Scientist: The target is a putative ModE-family transcriptional regulator from Bacillota: MKLESRFWIVQNGEKVFGRGPCILLKTIDRFGSLNKAAKELDMSYSKAWSIINRAERALGYSFLERETGGIDGGGSYLTVEGKAIVKAYEGFCKEAEESVEEIFKKYFKDI

The starting binder is this nanobody: QVQLQESGGGLVQAGGSLRLSCAASGNTDSIGDMGWYRQAPGKEREFVAAIDWGGSADYADSVKGRFTISRDNAKNTVYLQMNSLKPEDTAVYYCASTGAPYWGQGTQVTVSS

Predicted structure:
């Protein structure tokens, strides 16, 4: 028996960040392209774009910037702020998941 | 900072066409993906179309086949050609970019039956 947990962040009743947006940002940084990241994650470009736009608007800063140069005019990569929110979310989830697992064991050990 | 300026809205009969423009100015070297959202009265803002720097585009299902997004990277301008307009397309249309996390005033599109 094991616990599964998920965490997402809301602002004014609206989801603004979570596991999905975090994975999307990391995938964008890996591929240098929102469109390629969407394909890798089996989602439409429109869905991927909306996820990023909603989060950026809610938090008031950009997660992505275009790096100029190269044959194709560069790519799309994480800003300092984009890297920071990914790091913060992953660090939070790791600590939170460990803590809730210990609480789960405490209450469910006799079941 | 990047400034986005929408234009080209207006009143049009159902079945008609309009072409929206959005010009970016300021620190435009950071602009990558550009697109359009819209907001009808009493509804949430919804995605319409987006286009990446290389010209690959995607559309909301409700506008596929009727709307075409394009861009002129030399002018930092994105366009939305709207054909076969319907009354349900009535909304304020907002330009957006992944490098500009804000909404402007938008441009009003009104489609009368």
């Amino acid at each position: 028996m094991k616990l599964e947990s998920r965490f997402w962040i809301v602002q004014n009743g609206e989801k603004v960040f979570g596991r999905g947006p975090c994975i999307l940002l990391k995938t964008i940084d890996r591929f240098g392209s929102l469109n390629k990241a969407a394909k890798e994650l089996d989602m439409s470009y429109s869905k991927a774009w909306s996820i990023i736009n909603r989060a950026e608007r809610a938090l008031g800063y950009s997660f992505l910037e275009r790096e100029t140069g190269g044959i194709d005019g560069g790519g799309s990569y994480l800003t300092v702020e984009g890297k920071a929110i990914v790091k913060a979310y992953e660090g939070f989830c790791k600590e939170a998941e460990e803590s809730v697992e210990e609480i789960f064991k405490k209450y469910f050990k006799d079941i | 900072q990047v400034q986005l300026q929408e234009s080209g809205g207006g009143l049009v009969q159902a079945g008609g066409s309009l072409r929206l423009s959005c010009a970016a100015s300021g620190n435009t070297d950071s602009i990558g993906d550009m697109g359009w959202y819209r907001q009808a009265p009493g509804k949430e803002r919804e995605f319409v179309a987006a286009i990446d720097w290389g010209g690959s585009a995607d559309y909301a299902d409700s506008v596929k086949g009727r709307f075409t997004i394009s861009r002129d990277n030399a002018k930092n301008t994105v366009y939305l050609q709207m054909n076969s307009l319907k009354p349900e397309d009535t909304a304020v249309y907002y330009c957006a970019s992944t490098g500009a996390p804000y909404w402007g005033q938008g441009t009003q599109v009104t489609v009368s039956s």

Where do they meet?

Colleague: Mainly along the target's helix from Y45 to R57 and a strand carrying R66, numbering each chain sequentially rather than by an antibody scheme. The binder's CDR1 backbone hydrogen-bonds to R66, its D33, Y37, F47 and A50 gather around target Y45 and W49, and CDR3 reaches target E56, Y61 and L64. All structures and binding effects here are computed predictions, not measurements.

Scientist: Call the best design so far the template. What happens when the starting one receives G32T, A50V, W53R and D58H?

Colleague: It is predicted to bind much more tightly and becomes the template. In CDR1, T32 rests against target E65 and R66, where glycine only grazed R66. In CDR2, V50 keeps alanine's contacts with target Y45 and W49, perhaps filling the space better. R53 lies against target R66 as tryptophan did, despite their like charges, and H58 trades a hydrogen bond to the backbone of target S46 for packing. No single replacement can take the credit.

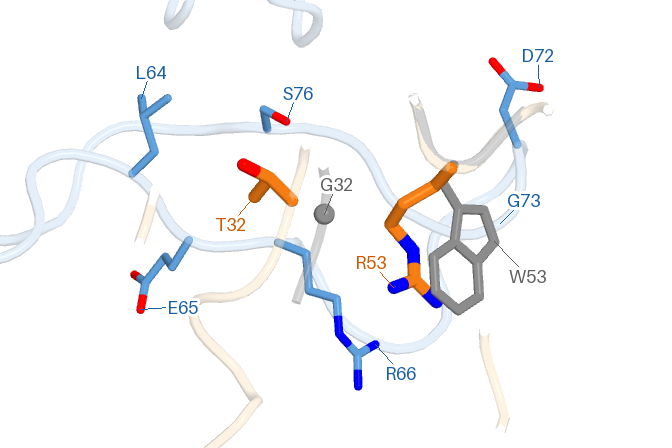
W53R and G32T near target E65 and R66, with old side chains gray, new ones orange and target residues blue. Here and below, any dashes link polar atoms that lie close in one sampled model; a bond that most other predictions lack is treated as absent in the text.

Scientist: What about G35H, I51T, D52T and Y102I?

Colleague: That design is far less likely to bind, by the model, and has no reliable placement. In the template, G35 sits at the edge of target W49 and I51 skims Y45, while D52 and Y102 make backbone hydrogen bonds to target Y45 and R57. Histidine may crowd W49, though that is only an inference.

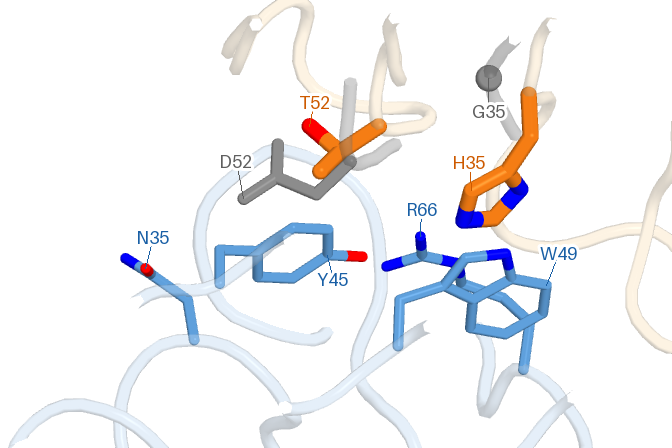
G35H and D52T with target N35, Y45, W49 and R66.

Scientist: And S30R in CDR1 with T98V in CDR3?

Colleague: Predicted affinity falls. Where serine made little contact, R30 gains a salt bridge to target E65 and a backbone hydrogen bond to R66. But V98 loses threonine's packing on target W49, and the binder's D33 and Y37 lose hydrogen bonds to W49 and N53. Those losses along the helix may outweigh the new charge pair.

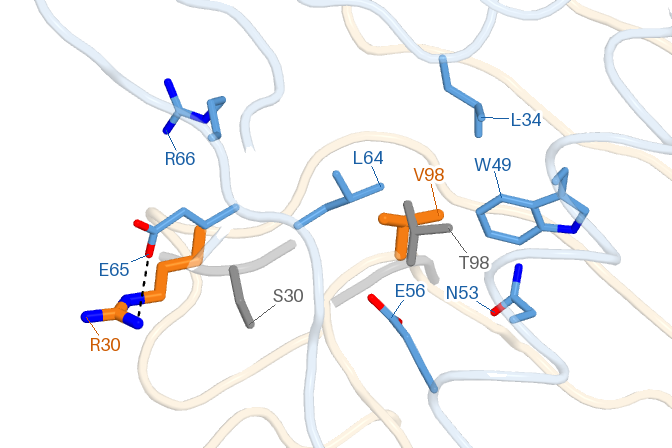
T98V and S30R among target W49, L64, E65 and R66.

Scientist: How do two tyrosines fare, T32Y and R53Y?

Colleague: Predicted binding is weaker. Both lie against target R66, and the like-charge pairing disappears, but position 32 no longer reaches target E65. Binder D33 also shifts its packing from target L34 and Y45 to W49, suggesting that the rings displace CDR1.

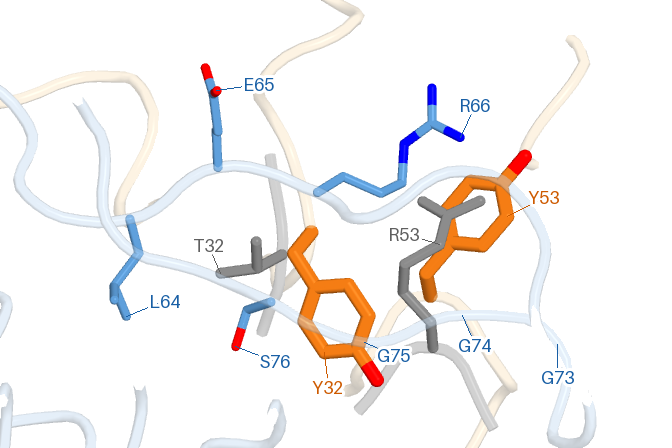
T32Y and R53Y beside target E65, R66 and S76.

Scientist: Suppose we make D29N, I51V, D52S and P101G.

Colleague: The modelled interface deteriorates sharply. N29 and S52 lose the backbone hydrogen bonds their aspartates made to target R66 and Y45, while position 51 stays marginal. In CDR3, proline nestled against target E56, G60 and Y61, whereas glycine hardly reaches the surface and probably loosens the loop.

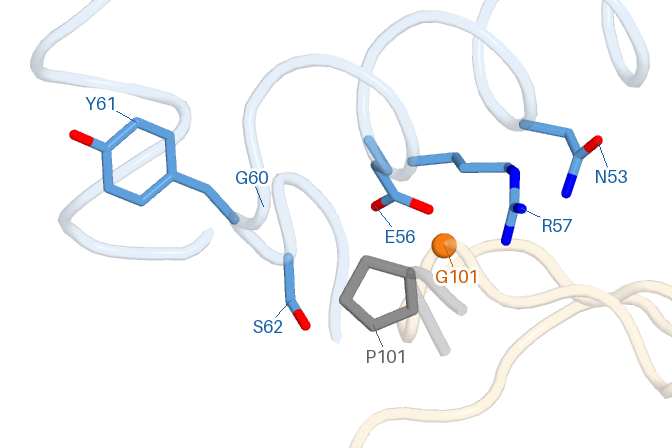
P101G with target E56, R57, G60 and Y61.

Scientist: What comes of V50W, T98W, G99N and A100Q?

Colleague: Binding becomes much less likely, by the model, which cannot settle on a complex. The template's V50 and T98 both already touch target W49, so two tryptophans may not fit. Its G99 and A100 bond through the backbone to target E56, S62 and R57, an arrangement that larger side chains could disturb.

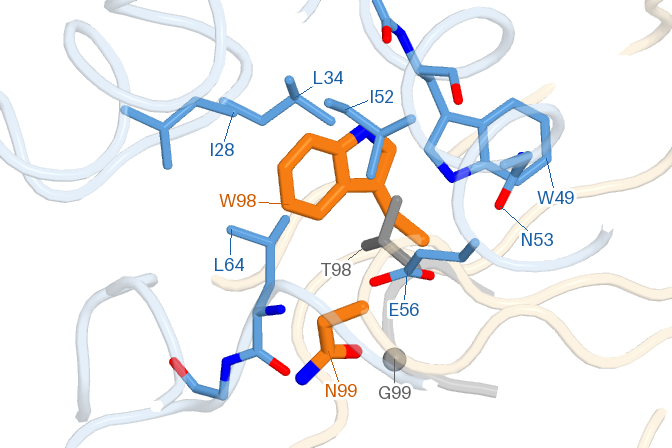
T98W and G99N laid onto the template's pose, near target W49, I52, E56 and L64.

Scientist: And I51D together with P101G?

Colleague: Predicted affinity drops steeply, leaving no trustworthy pose. Glycine again removes the ring that meets target E56, G60 and Y61. Binder I51 scarcely contacts target Y45 and usually points into a nanobody's core, so a charge there might unsettle the fold.

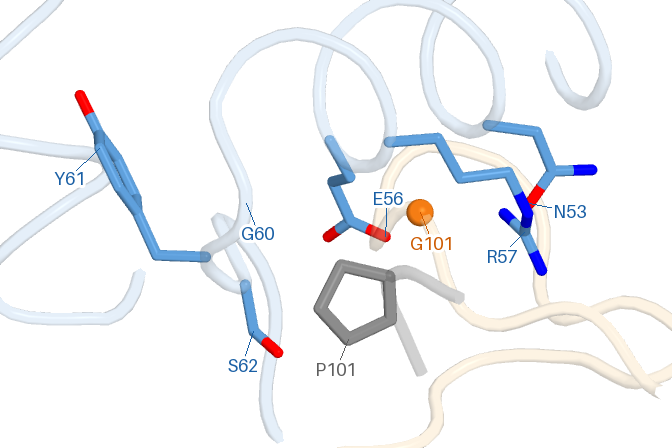
P101G overlaid on the template's pose, beside target E56, G60 and Y61.

Scientist: How about T28N, I31K, G35L and D52T?

Colleague: This design is predicted to bind far more weakly, and its position on the target is uncertain. The template's T28 and I31 only brush target R66. The other replacements add bulk beside target W49 and alter a residue bonded to Y45, but the contacts cannot say which matters.

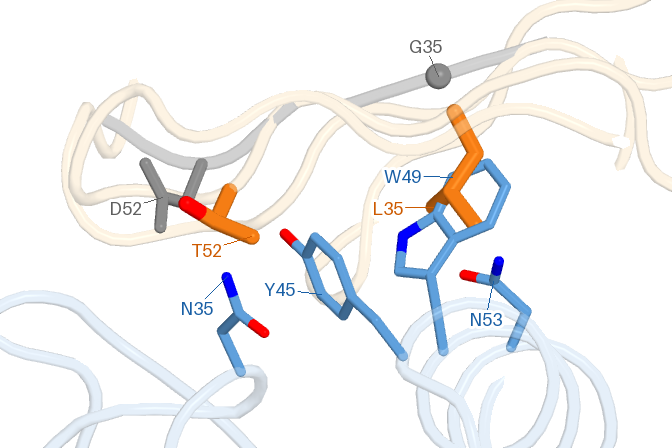
D52T and G35L placed on the template's pose, with target N35, Y45 and W49.

Scientist: What do R53I and P101S do?

Colleague: They make predicted binding much weaker. I53 removes the like charge beside target R66 and adds packing on G74 and G75. However, S101 gives up proline's contacts and merely grazes target R57, while binder F47 leaves target W49 and binder Y37 loses its bond to N53. Extra packing at one edge apparently cannot repay a looser hold on the helix.

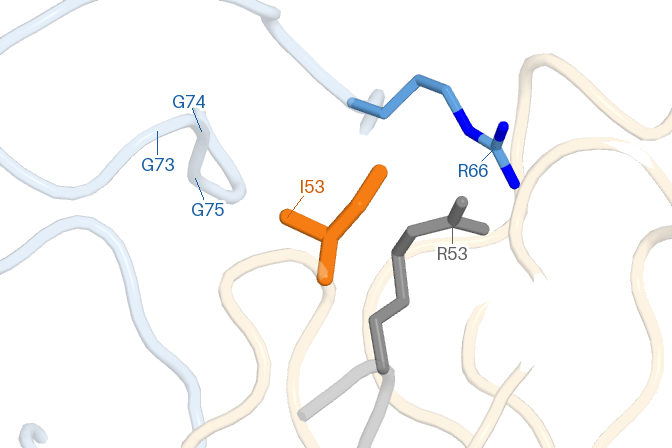
R53I beside target R66, G73, G74 and G75.

Scientist: And I51V with P101W?

Colleague: Predicted affinity is about unchanged, so the template stays. V51, like isoleucine, hardly meets target Y45. W101 keeps proline's packing on target G60 and Y61 and exchanges E56 for R57, though binder Y37 loses hydrogen bonds to target S50 and N53. A different ring seems tolerable if it covers this patch.

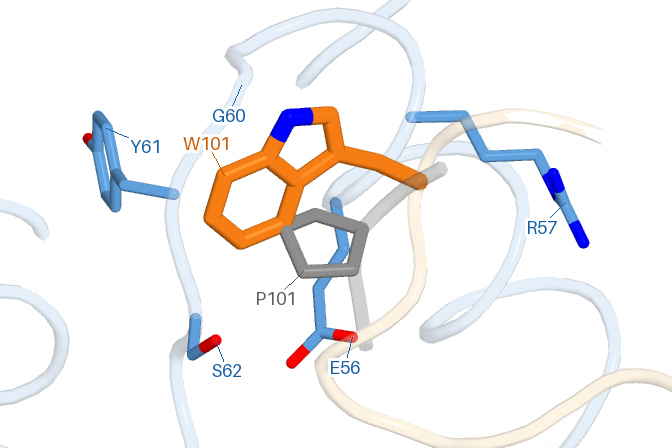
P101W with target R57, G60 and Y61.

Scientist: What follows from S30F, V50T, R53K and Y102F?

Colleague: The model finds binding far less likely and offers no dependable arrangement. T50 would put a hydroxyl where valine meets target Y45 and W49, and F30 adds bulk where serine skimmed the target's strand. The replacements facing target R66 and R57, K53 and F102, look milder, but cannot be excluded as causes.

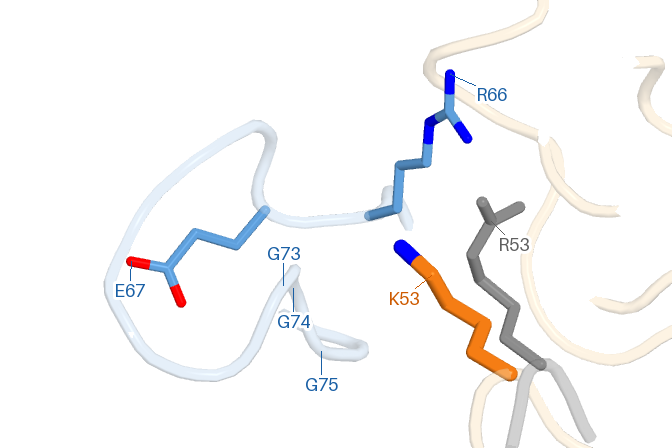
R53K near target R66, E67 and G74.

Scientist: What about D29H and H58D?

Colleague: Predicted affinity rises, and this design becomes the template. The restored D58 keeps histidine's packing on target Y45 and S46 and hydrogen-bonds to both the backbone and side chain of S46. A carboxylate plausibly suits this spot at the start of a helix, where backbone NH groups are free. H29 loses aspartate's backbone bond to target R66, but binder S30 takes it over. The two replacements' contributions cannot be separated.

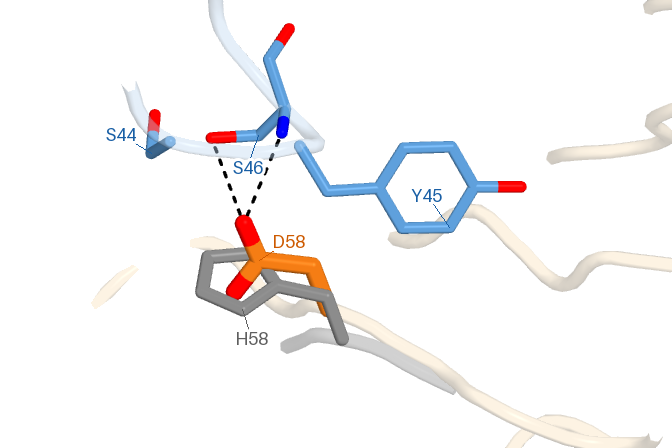
H58D beside target S44, Y45 and S46.

Scientist: On that template, how do V50N and D52R fare?

Colleague: Predicted binding is far weaker, with no convincing complex. Asparagine brings a polar amide to valine's place against target Y45 and W49. Arginine replaces a short acid that, in this template, hydrogen-bonds to target N35 and makes a backbone bond to Y45. Either could be costly.

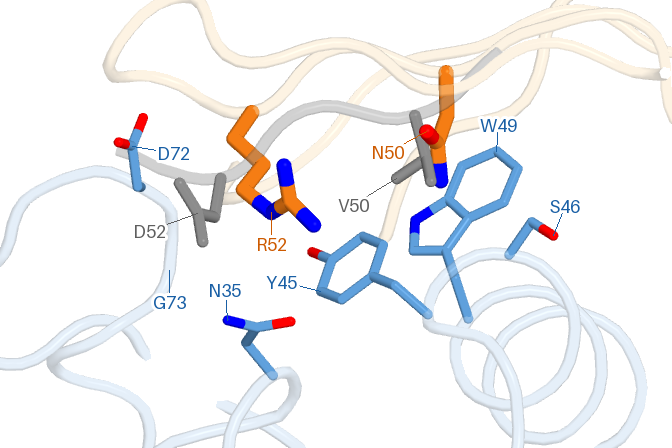
V50N and D52R among target N35, Y45 and W49.

Scientist: And D33E with G35Y?

Colleague: The design is much less likely to bind, by the model, and cannot be placed with confidence. Binder D33 fits among target L34, Y45 and W49 and hydrogen-bonds to Y45, so glutamate may be too long. Tyrosine may also need room beside W49 that glycine did not.

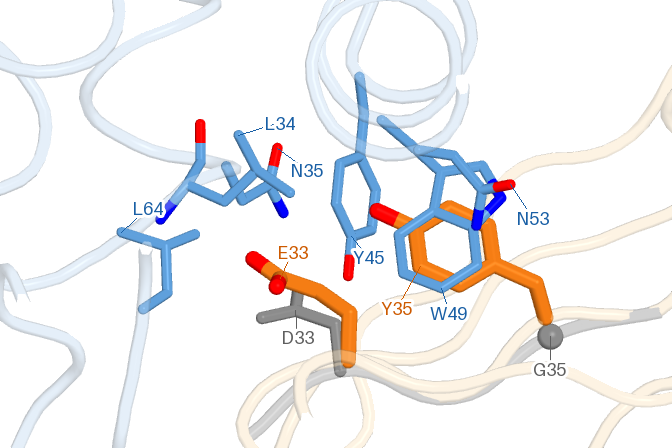
D33E and G35Y superimposed on the template's pose, with target L34, Y45 and W49.

Scientist: What if V50A and R53W bring back two starting residues?

Colleague: The modelled interface deteriorates greatly. A50 still touches target Y45 and W49, and W53 still lies on target R66, so their own contacts do not explain it. Elsewhere, binder S30 and D58 each lose a hydrogen bond, to target R66 and S46 respectively. This suggests that V50, R53 or both contributed to the earlier gain.

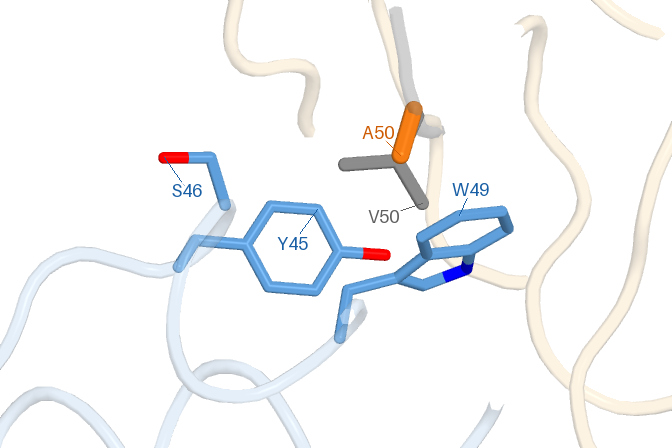
V50A with target Y45, S46 and W49.

Scientist: How about D33W and D58L?

Colleague: Predicted affinity falls a long way, and no reliable pose emerges. Tryptophan probably overfills aspartate's space among target L34, Y45 and W49, while leucine's side chain cannot hydrogen-bond to target S46.

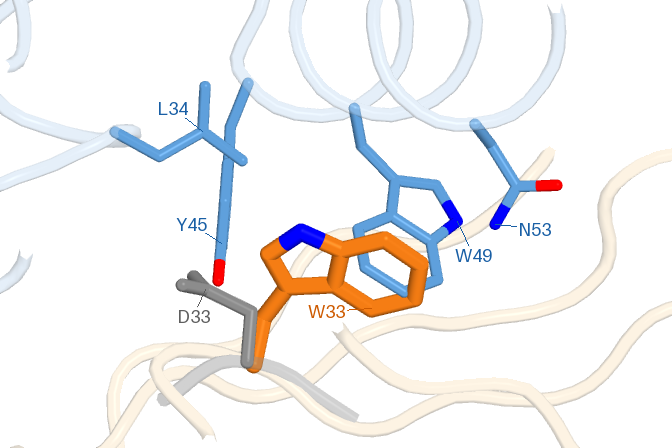
D33W laid onto the template's pose, among target L34, Y45, W49 and N53.

Scientist: Which design is best overall?

Colleague: The one carrying D29H, G32T, A50V and W53R, with position 58 back to aspartate. Its interface is confidently modelled, and it is predicted to bind much more tightly than the start: QVQLQESGGGLVQAGGSLRLSCAASGNTHSITDMGWYRQAPGKEREFVAVIDRGGSADYADSVKGRFTISRDNAKNTVYLQMNSLKPEDTAVYYCASTGAPYWGQGTQVTVSS

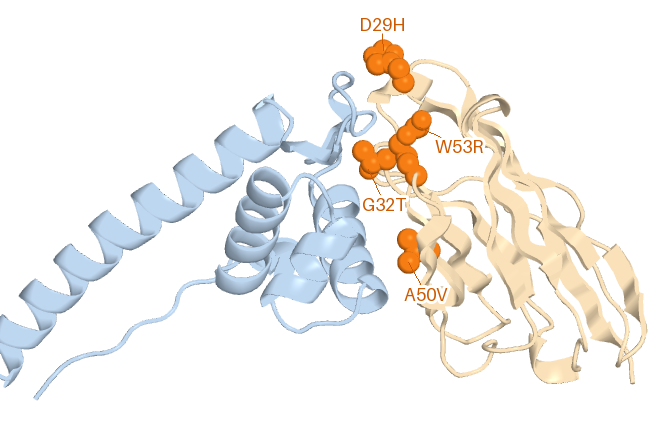
The final complex, with the target pale blue, the binder pale orange and side chains that differ from the start as orange spheres.

Scientist: So what does this target want from a binder?

Colleague: The predictions favor a close fit around target Y45 and W49, made by the binder's short D33, compact hydrophobic V50 and framework aromatics Y37 and F47, with glycine left at 35. They also favor aspartates at binder positions 52 and 58 for hydrogen bonds to target N35 and S46, although histidine is tolerated at 58.

On one flank, target R66 takes a CDR1 backbone bond and packing from binder T32 and R53, despite the like charge. On the other, the CDR3 backbone bonds to target R57 and S62, and a ring at binder position 101, proline or tryptophan, covers target G60 and Y61.

Because the replacements came in groups, these preferences are inferences. With that caution, the predictions favor avoiding bulk at binder positions 33 and 35, polar or very large residues at 50, the loss of aspartate at 52, and glycine or serine at 101.